Q: The target is a MoaD/ThiS family protein from Candidatus Thorarchaeota: MRVTLLFRGPLAKKFKEGIIEVELDNNANLLDLLSIVIEREGNVRDVWSSPEMIDRDALILCNGIDIGLSRGLDTKMTEGDVIMVLPLIHGG

The starting design is an 89-residue minibinder: MSEKEYEEYLKEMDELFSLAIKILDGNKDSLSKKDFDLLSKLFDDLINKYGKDKKSKRKVMADIYIKAADELSDKAYNKLSIVFFKLKQ

Predicted starting complex, target first:
Amino acid sequence: MRVTLLFRGPLAKKFKEGIIEVELDNNANLLDLLSIVIEREGNVRDVWSSPEMIDRDALILCNGIDIGLSRGLDTKMTEGDVIMVLPLIHGG
Amino acid sequence: MSEKEYEEYLKEMDELFSLAIKILDGNKDSLSKKDFDLLSKLFDDLINKYGKDKKSKRKVMADIYIKAADELSDKAYNKLSIVFFKLKQ
């Protein structure tokens, strides 16, 4: 399935215009998505080494809904999902 | 939330951001302790006024963060982001 990751805020410019499309296995969750992005994108990896660090440092919305209102990093991905990541601190 | 209450919420949100911008402009690279404490209280008060439970508080918080990302300069956002991180905790 295909999912779109959007980075917003000042750090978005460091991450290739803030738009990353990812092809995922049909059973993938948000943790899997973020792990792939960290592995694939060196600029993201320089700021965060794990999905848990992204969730610590950023607001994450799945189709406009805060993942803290669903299953957090265990939230299942579906075809066409749009994941917005808005960093709330400059990374560590 | 009633239609009138939602209009009041949006108005108070706009007023808070106008005040926050003035405070941020008075700080060069990072917030003073005084201004950090003031901004933290102002945003927390808005969240508690219009958020009655965990879900509605997180919705107000998300509205704040998105408005900041959409309307603030990168520099102003960076100064304010530490307040937002505290609020998320």
């Amino acid at each position: 399935m295909r999912v779109t990751l959007l980075f917003r805020g000042p750090l978005a410019k460091k991450f290739k215009e803030g738009i990353i499309e990812v092809e995922l296995d049909n059973n993938a969750n948000l943790l899997d998505l973020l792990s792939i992005v960290i592995e694939r994108e060196g600029n993201v990896r320089d700021v965060w080494s794990s999905p848990e660090m992204i969730d610590r440092d950023a607001l994450i919305l799945c189709n406009g809904i805060d993942i803290g209102l669903s299953r957090g990093l265990d939230t299942k991905m579906t075809e066409g999902d749009v994941i917005m990541v808005l960093p709330l601190i400059h990374g560590g | 939330m009633s239609e009138k209450e939602y209009e009041e919420y949006l108005k108070e949100m706009d007023e808070l951001f106008s005040l926050a911008i003035k405070i941020l402009d008075g700080n060069k690279d990072s917030l003073s302790k005084k201004d950090f404490d003031l901004l933290s209280k102002l945003f927390d008060d808005l969240i508690n006024k219009y958020g009655k439970d965990k879900k509605s508080k997180r919705k107000v918080m998300a509205d704040i963060y998105i408005k900041a990302a959409d309307e603030l300069s990168d520099k102003a956002y960076n100064k304010l982001s530490i307040v937002f991180f505290k609020l998320k905790q």

Where do they meet?

A: Binder helices 3 and 4 cover hydrophobic target strand residues, including Leu59, Leu61 and Leu86. Around these lie the target's loop residues Arg8, Pro10, Asp66, Leu88 and Ile89, and its helical Lys13, Asp55 and Leu69. All structures, and all effects of mutations on binding, are computed rather than measured.

Q: What does Ser81→Met do in the binder's helix 4?

A: Ser81 grazes target Leu88 and Ile89. Predicted affinity decreases, so the starting design stays. The variant has no reliable placement, possibly because methionine lacks room.

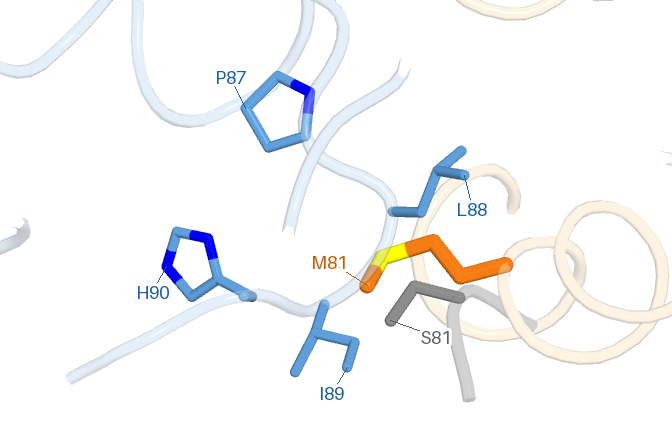
Ser81→Met near target Pro87, Leu88, Ile89 and His90, with the old side chain gray, the new orange and target residues blue. Here and below, any dashes link polar atoms that lie close in one sampled model; a bond that most other predictions lack is treated as absent in the text.

Q: And Tyr65→Ala, in helix 3?

A: Tyr65 rests against target Leu59 and Leu88. The modelled interaction gets much stronger, making this the best design so far. Ala65 only brushes target Leu59 and Leu86, while binder Arg58 gains contact with target Gly68, and binder Ala69 with target Arg8. Removing the bulky ring probably lets the helix settle.

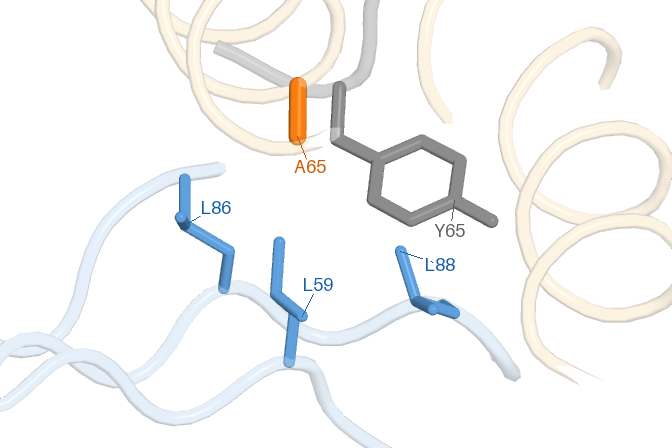
Tyr65→Ala beside target Leu59, Leu86 and Leu88.

Q: Building on that, what about Tyr77→Val?

A: In helix 4, Tyr77 contacts target Pro10 and hydrogen-bonds to the backbone of target Pro87. Predicted affinity falls. Valine cannot make that bond and only skims target Gly9 and Leu86. Binder Asp70 and Ser81 also lose polar contacts, suggesting a wider disturbance.

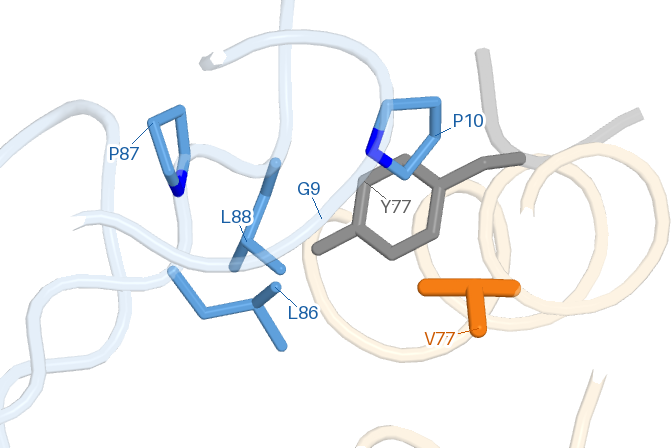
Tyr77→Val with target Gly9, Pro10, Leu86 and Pro87.

Q: How does Ile82→Glu fare?

A: Ile82, in helix 4, lightly touches target Leu88. The modelled interaction weakens. Glutamate keeps that touch, but binder Ala62 and Ala69 lose their packing. A charge may be unwelcome beside this hydrophobic loop.

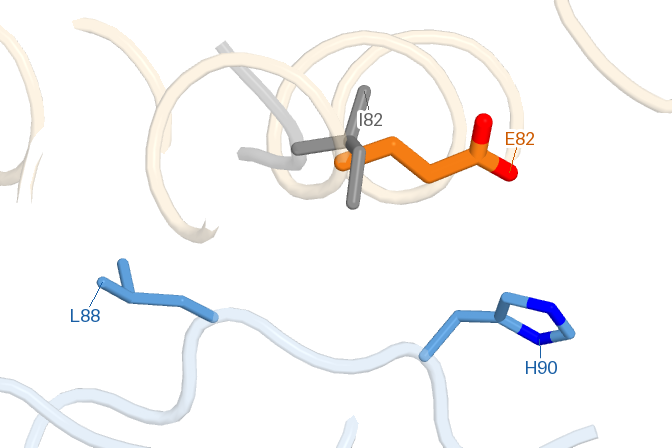
Ile82→Glu near target Leu88 and His90.

Q: And Phe85→Tyr, further along that helix?

A: Phe85 lies against target Leu88 and Ile89. This variant has lower predicted affinity. Tyrosine retains both contacts, and although binder Arg58 leaves target Gly68, the contacts offer no clear explanation.

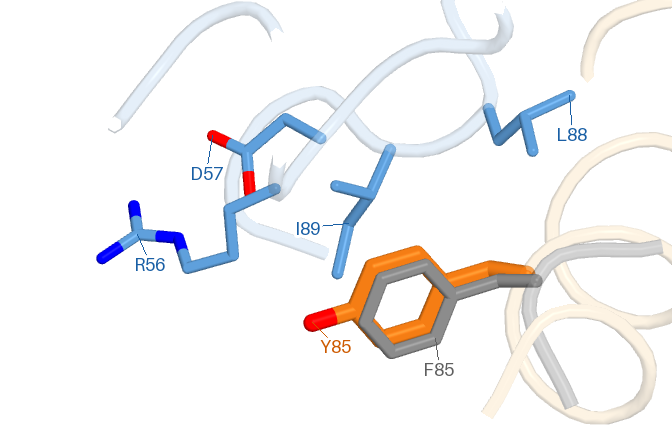
Phe85→Tyr with target Arg56, Asp57, Leu88 and Ile89.

Q: What happens with Arg58→Ala?

A: From helix 3, Arg58 forms a salt bridge with target Asp66 and contacts target Gly68 and Leu69. Predicted affinity increases, and the mutation is kept. Alanine retains only the Leu69 contact, and binder Tyr77 slips off target Pro10. Perhaps the bridge does not repay the cost of immobilizing and desolvating arginine.

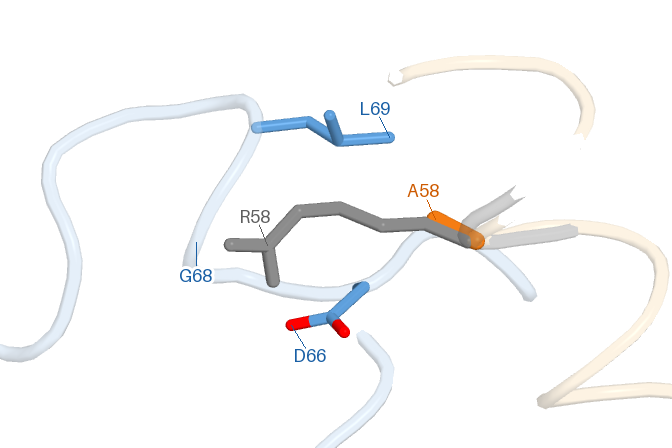
Arg58→Ala beside target Asp66, Gly68 and Leu69.

Q: What about Asp70→Gln?

A: Asp70, also in helix 3, forms a salt bridge with target Arg8. The modelled interaction gets much weaker. Neutral glutamine finds no lasting contact, which suggests that this charge pair is an anchor.

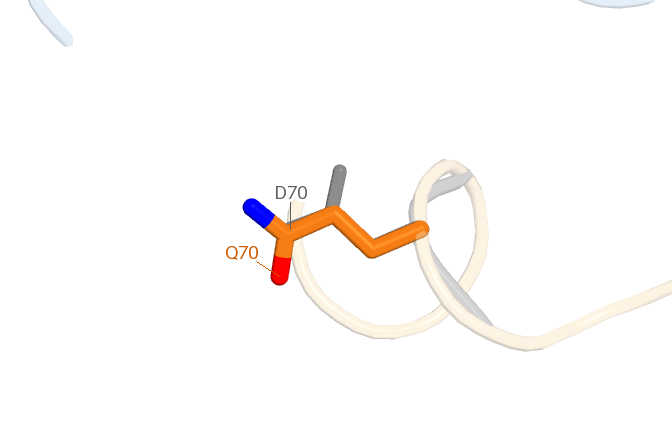
Asp70→Gln, with the old binder overlaid on the new pose and no target residue near enough to draw.

Q: And Ala65→Leu?

A: Ala65 just reaches target Leu59 and Leu86. Predicted affinity is about the same, so alanine stays. Leucine packs against both and target Leu88, but binder Ser81 loses its hydrogen bond to that residue and binder Phe84 its packing there. The gains and losses may cancel.

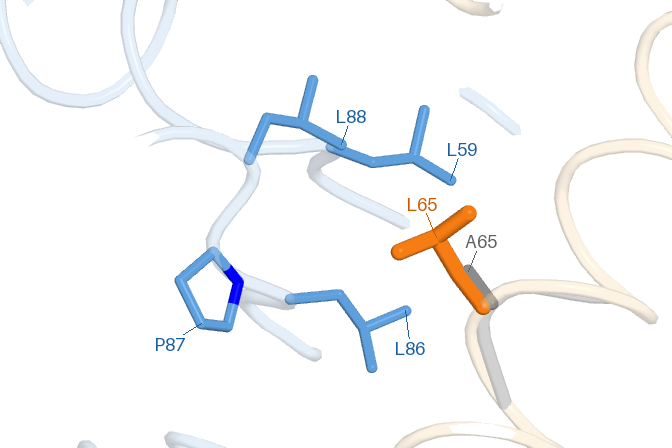
Ala65→Leu among target Leu59, Leu86, Pro87 and Leu88.

Q: What does Tyr77→Ser do?

A: Here Tyr77 hydrogen-bonds to the backbone of target Pro87. Predicted affinity drops sharply, and no dependable pose emerges. Serine's hydroxyl probably cannot reach as far as tyrosine's.

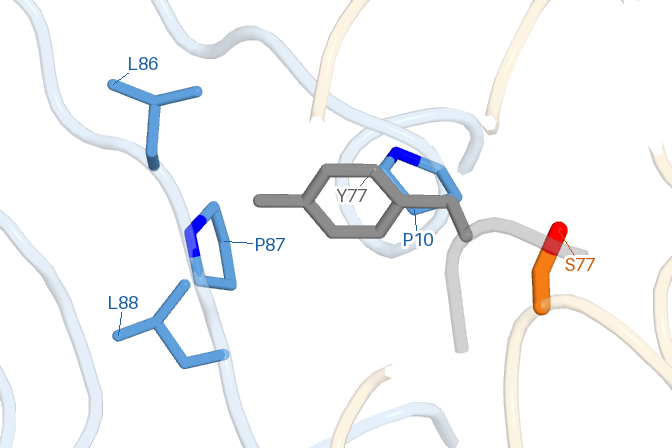
Tyr77→Ser with target Pro10, Leu86, Pro87 and Leu88.

Q: How about Lys55→Leu, in helix 3?

A: Lys55 grazes target Leu69. The modelled interaction holds roughly steady, and lysine is retained. Leucine sits more fully against Leu69, but other contacts shift, including the loss of binder Ala69's with target Arg8, perhaps offsetting the gain.

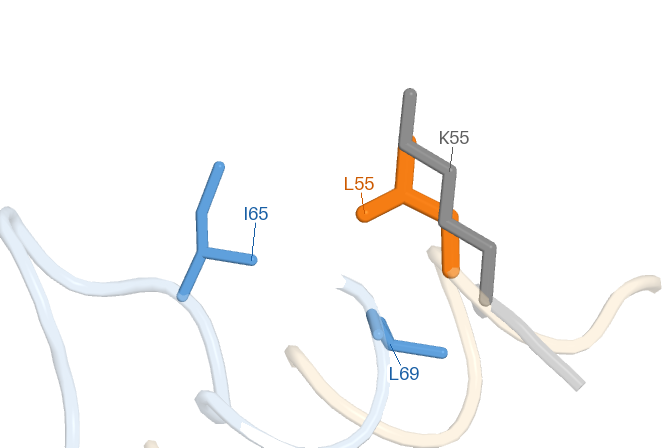
Lys55→Leu near target Ile65 and Leu69.

Q: And Lys88→Tyr?

A: At the end of helix 4, Lys88 lies across target Leu59 and Leu88. There is a large decrease in predicted affinity. Tyrosine keeps only Leu59, and target Leu88 also loses its hydrogen bond with binder Ser81 and its packing with binder Phe85. The rigid ring seems to unseat this end of the helix.

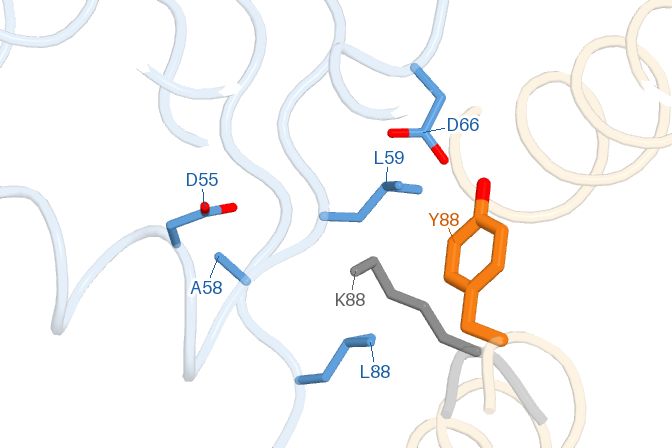
Lys88→Tyr with target Asp55, Leu59 and Leu88.

Q: What comes of Phe85→Asp?

A: Phe85 covers target Leu88 and Ile89. The modelled interaction becomes far weaker. Aspartate keeps Ile89 and hydrogen-bonds to target His90 and the backbone of target Gly91, but leaves Leu88. Those bonds apparently cannot replace the hydrophobic cover.

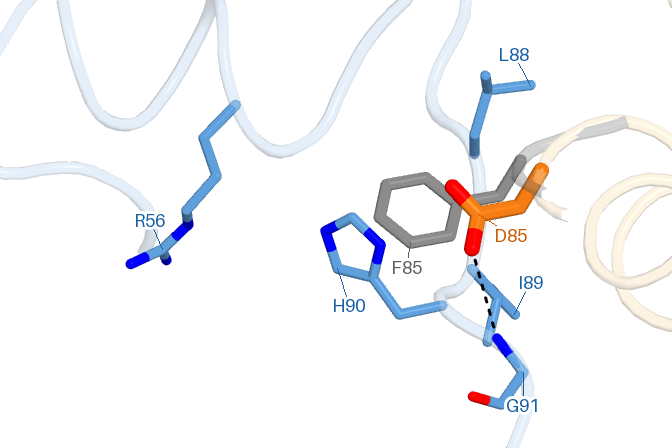
Phe85→Asp beside target Leu88, Ile89, His90 and Gly91.

Q: And Ala69→Leu, in helix 3?

A: Ala69 sits against target Arg8. Predicted affinity decreases. Leucine adds contact with target Leu86, but binder Asp70 loses its salt bridge and binder Tyr77 its hydrogen bond. The extra bulk probably pushes these partners apart.

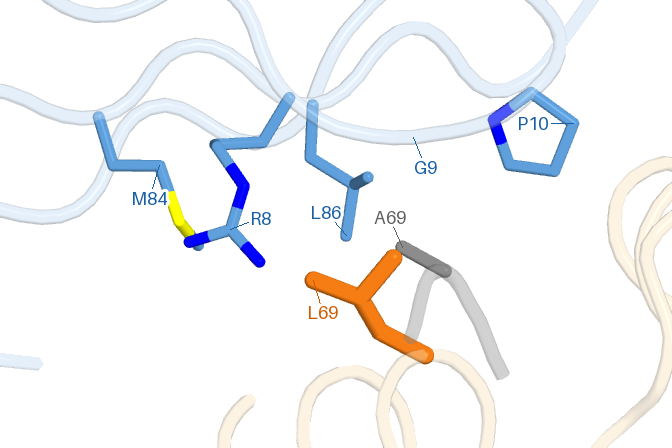
Ala69→Leu near target Arg8, Pro10 and Leu86.

Q: What about Asn78→Ser?

A: Asn78, in helix 4, makes glancing contact with target Pro10 and Gly92. The modelled interaction strengthens, and this becomes the best design so far. Serine still brushes Pro10, while binder Asp74 gains packing against target Lys13. A shorter side chain may ease the fit, though the evidence is thin.

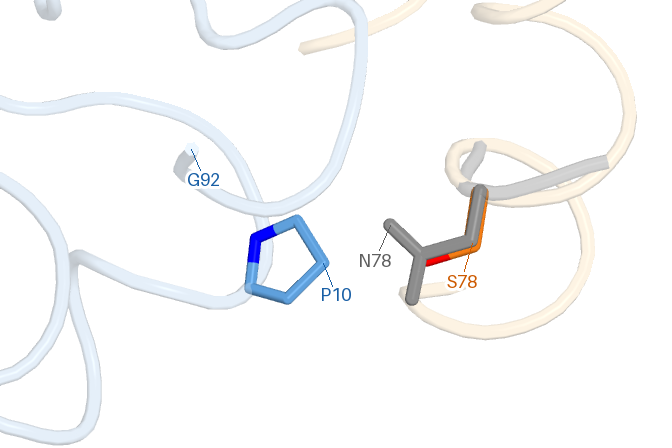
Asn78→Ser with target Pro10 and Gly92.

Q: And Met61→Arg?

A: Met61, in helix 3, hardly reaches target Leu59. Predicted affinity is essentially unchanged, so methionine remains. Arginine touches just as lightly, suggesting a peripheral position.

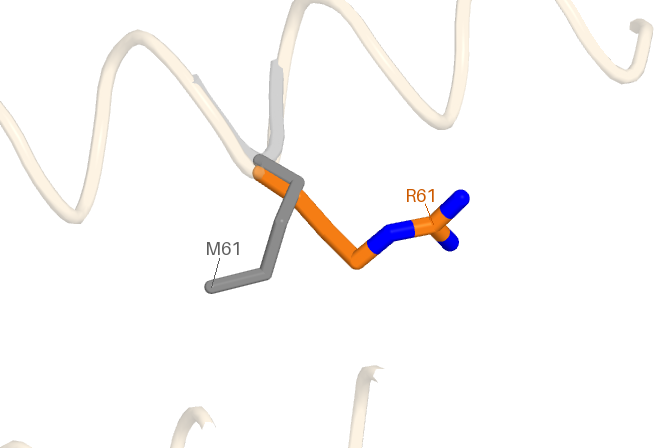
Met61→Arg, with no target residue close enough to show.

Q: How does Ala65→Val fare?

A: Ala65 still only skims target Leu59 and Leu86. Predicted affinity rises, and valine is carried forward. It packs against both and target Leu88. Binder Asp74 loses its packing with target Lys13, but the contacts that leucine disrupts survive. Valine appears to fill the space without crowding it.

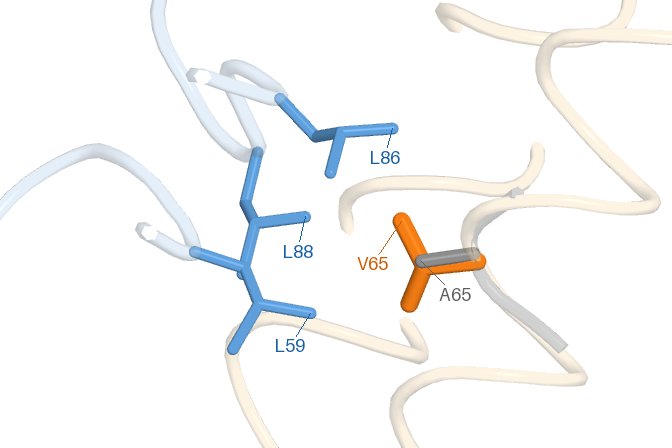
Ala65→Val among target Leu59, Leu86 and Leu88.

Q: And Ala58→Gly?

A: Ala58 rests on target Leu69. The modelled interaction gets weaker. Glycine scarcely reaches that leucine, and binder Ile82 loses contact with target Ile89. Removing the methyl group probably costs both packing and helix stability.

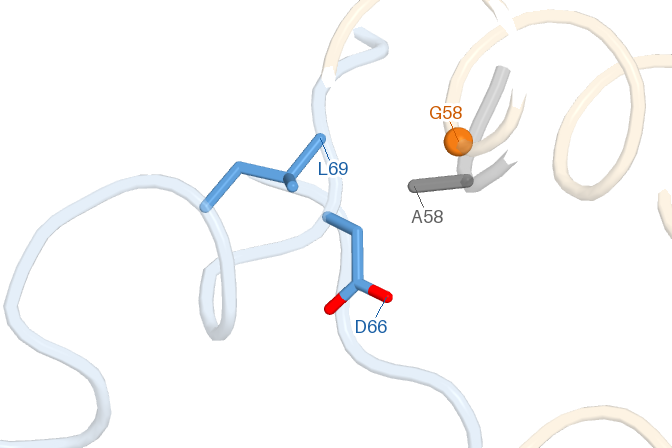
Ala58→Gly near target Asp66 and Leu69.

Q: What does Tyr77→Ile do?

A: Tyr77 meets target Pro10 and bonds to the backbone of target Pro87. Predicted affinity falls steeply. The binder cannot be placed with confidence, which hints that hydrophobicity alone is insufficient here.

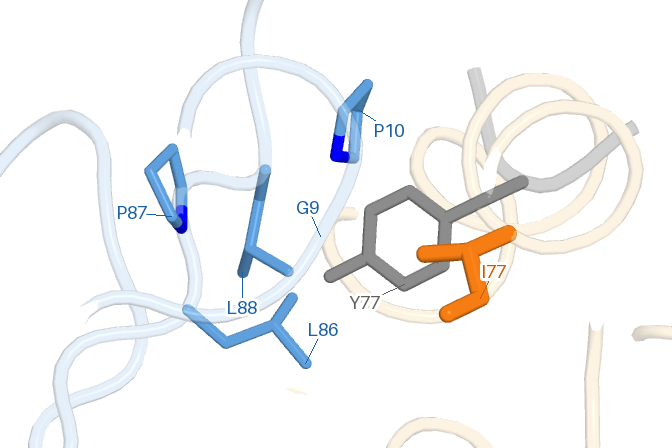
Tyr77→Ile with target Gly9, Pro10, Leu86 and Pro87.

Q: And Tyr77→Asn?

A: Tyr77 starts with the same two contacts. The modelled interaction is much weaker. Asparagine keeps target Pro10 but misses the backbone bond, and binder Ala69, Ser81 and Ile82 lose contacts too. It is probably too short to stand in for tyrosine.

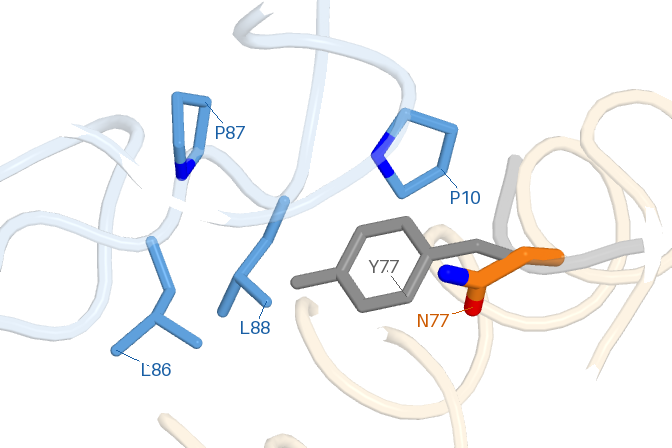
Tyr77→Asn beside target Pro10, Leu86, Pro87 and Leu88.

Q: Which design ranks best overall?

A: The variant with Arg58→Ala + Tyr65→Val + Asn78→Ser has a confidently modelled interface and far higher predicted affinity than the start: MSEKEYEEYLKEMDELFSLAIKILDGNKDSLSKKDFDLLSKLFDDLINKYGKDKKSKAKVMADIVIKAADELSDKAYSKLSIVFFKLKQ

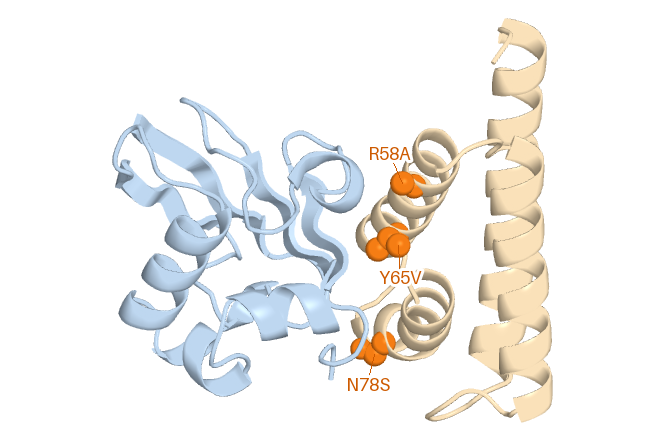
The final complex, with the target pale blue, the binder pale orange and side chains that differ from the start as orange spheres.

Q: So what does this target want from a binder?

A: The predictions favor compact side chains along helix 3: valine at 65 against target Leu59, Leu86 and Leu88, alanine at 58 against target Leu69, and alanine at 69 beside target Arg8. Binder Ala62 and Ile66 cover target Leu61, though no variant tests them.

They also favor specific polar anchors, with binder Asp70 pairing with target Arg8, and binder Tyr77 and Ser81 bonding to the target backbone at Pro87 and Leu88. Nearby, serine is preferred to asparagine at binder position 78, while binder Phe85 and Lys88 shield target Leu88.

The changes to avoid, by these predictions, are tyrosine at binder position 65, 85 or 88, extra bulk at 69 or 81, glycine at 58, acidic residues at 82 or 85, and loss of the binder's Asp70 or Tyr77. Added contacts seem to help only when those anchors stay in place.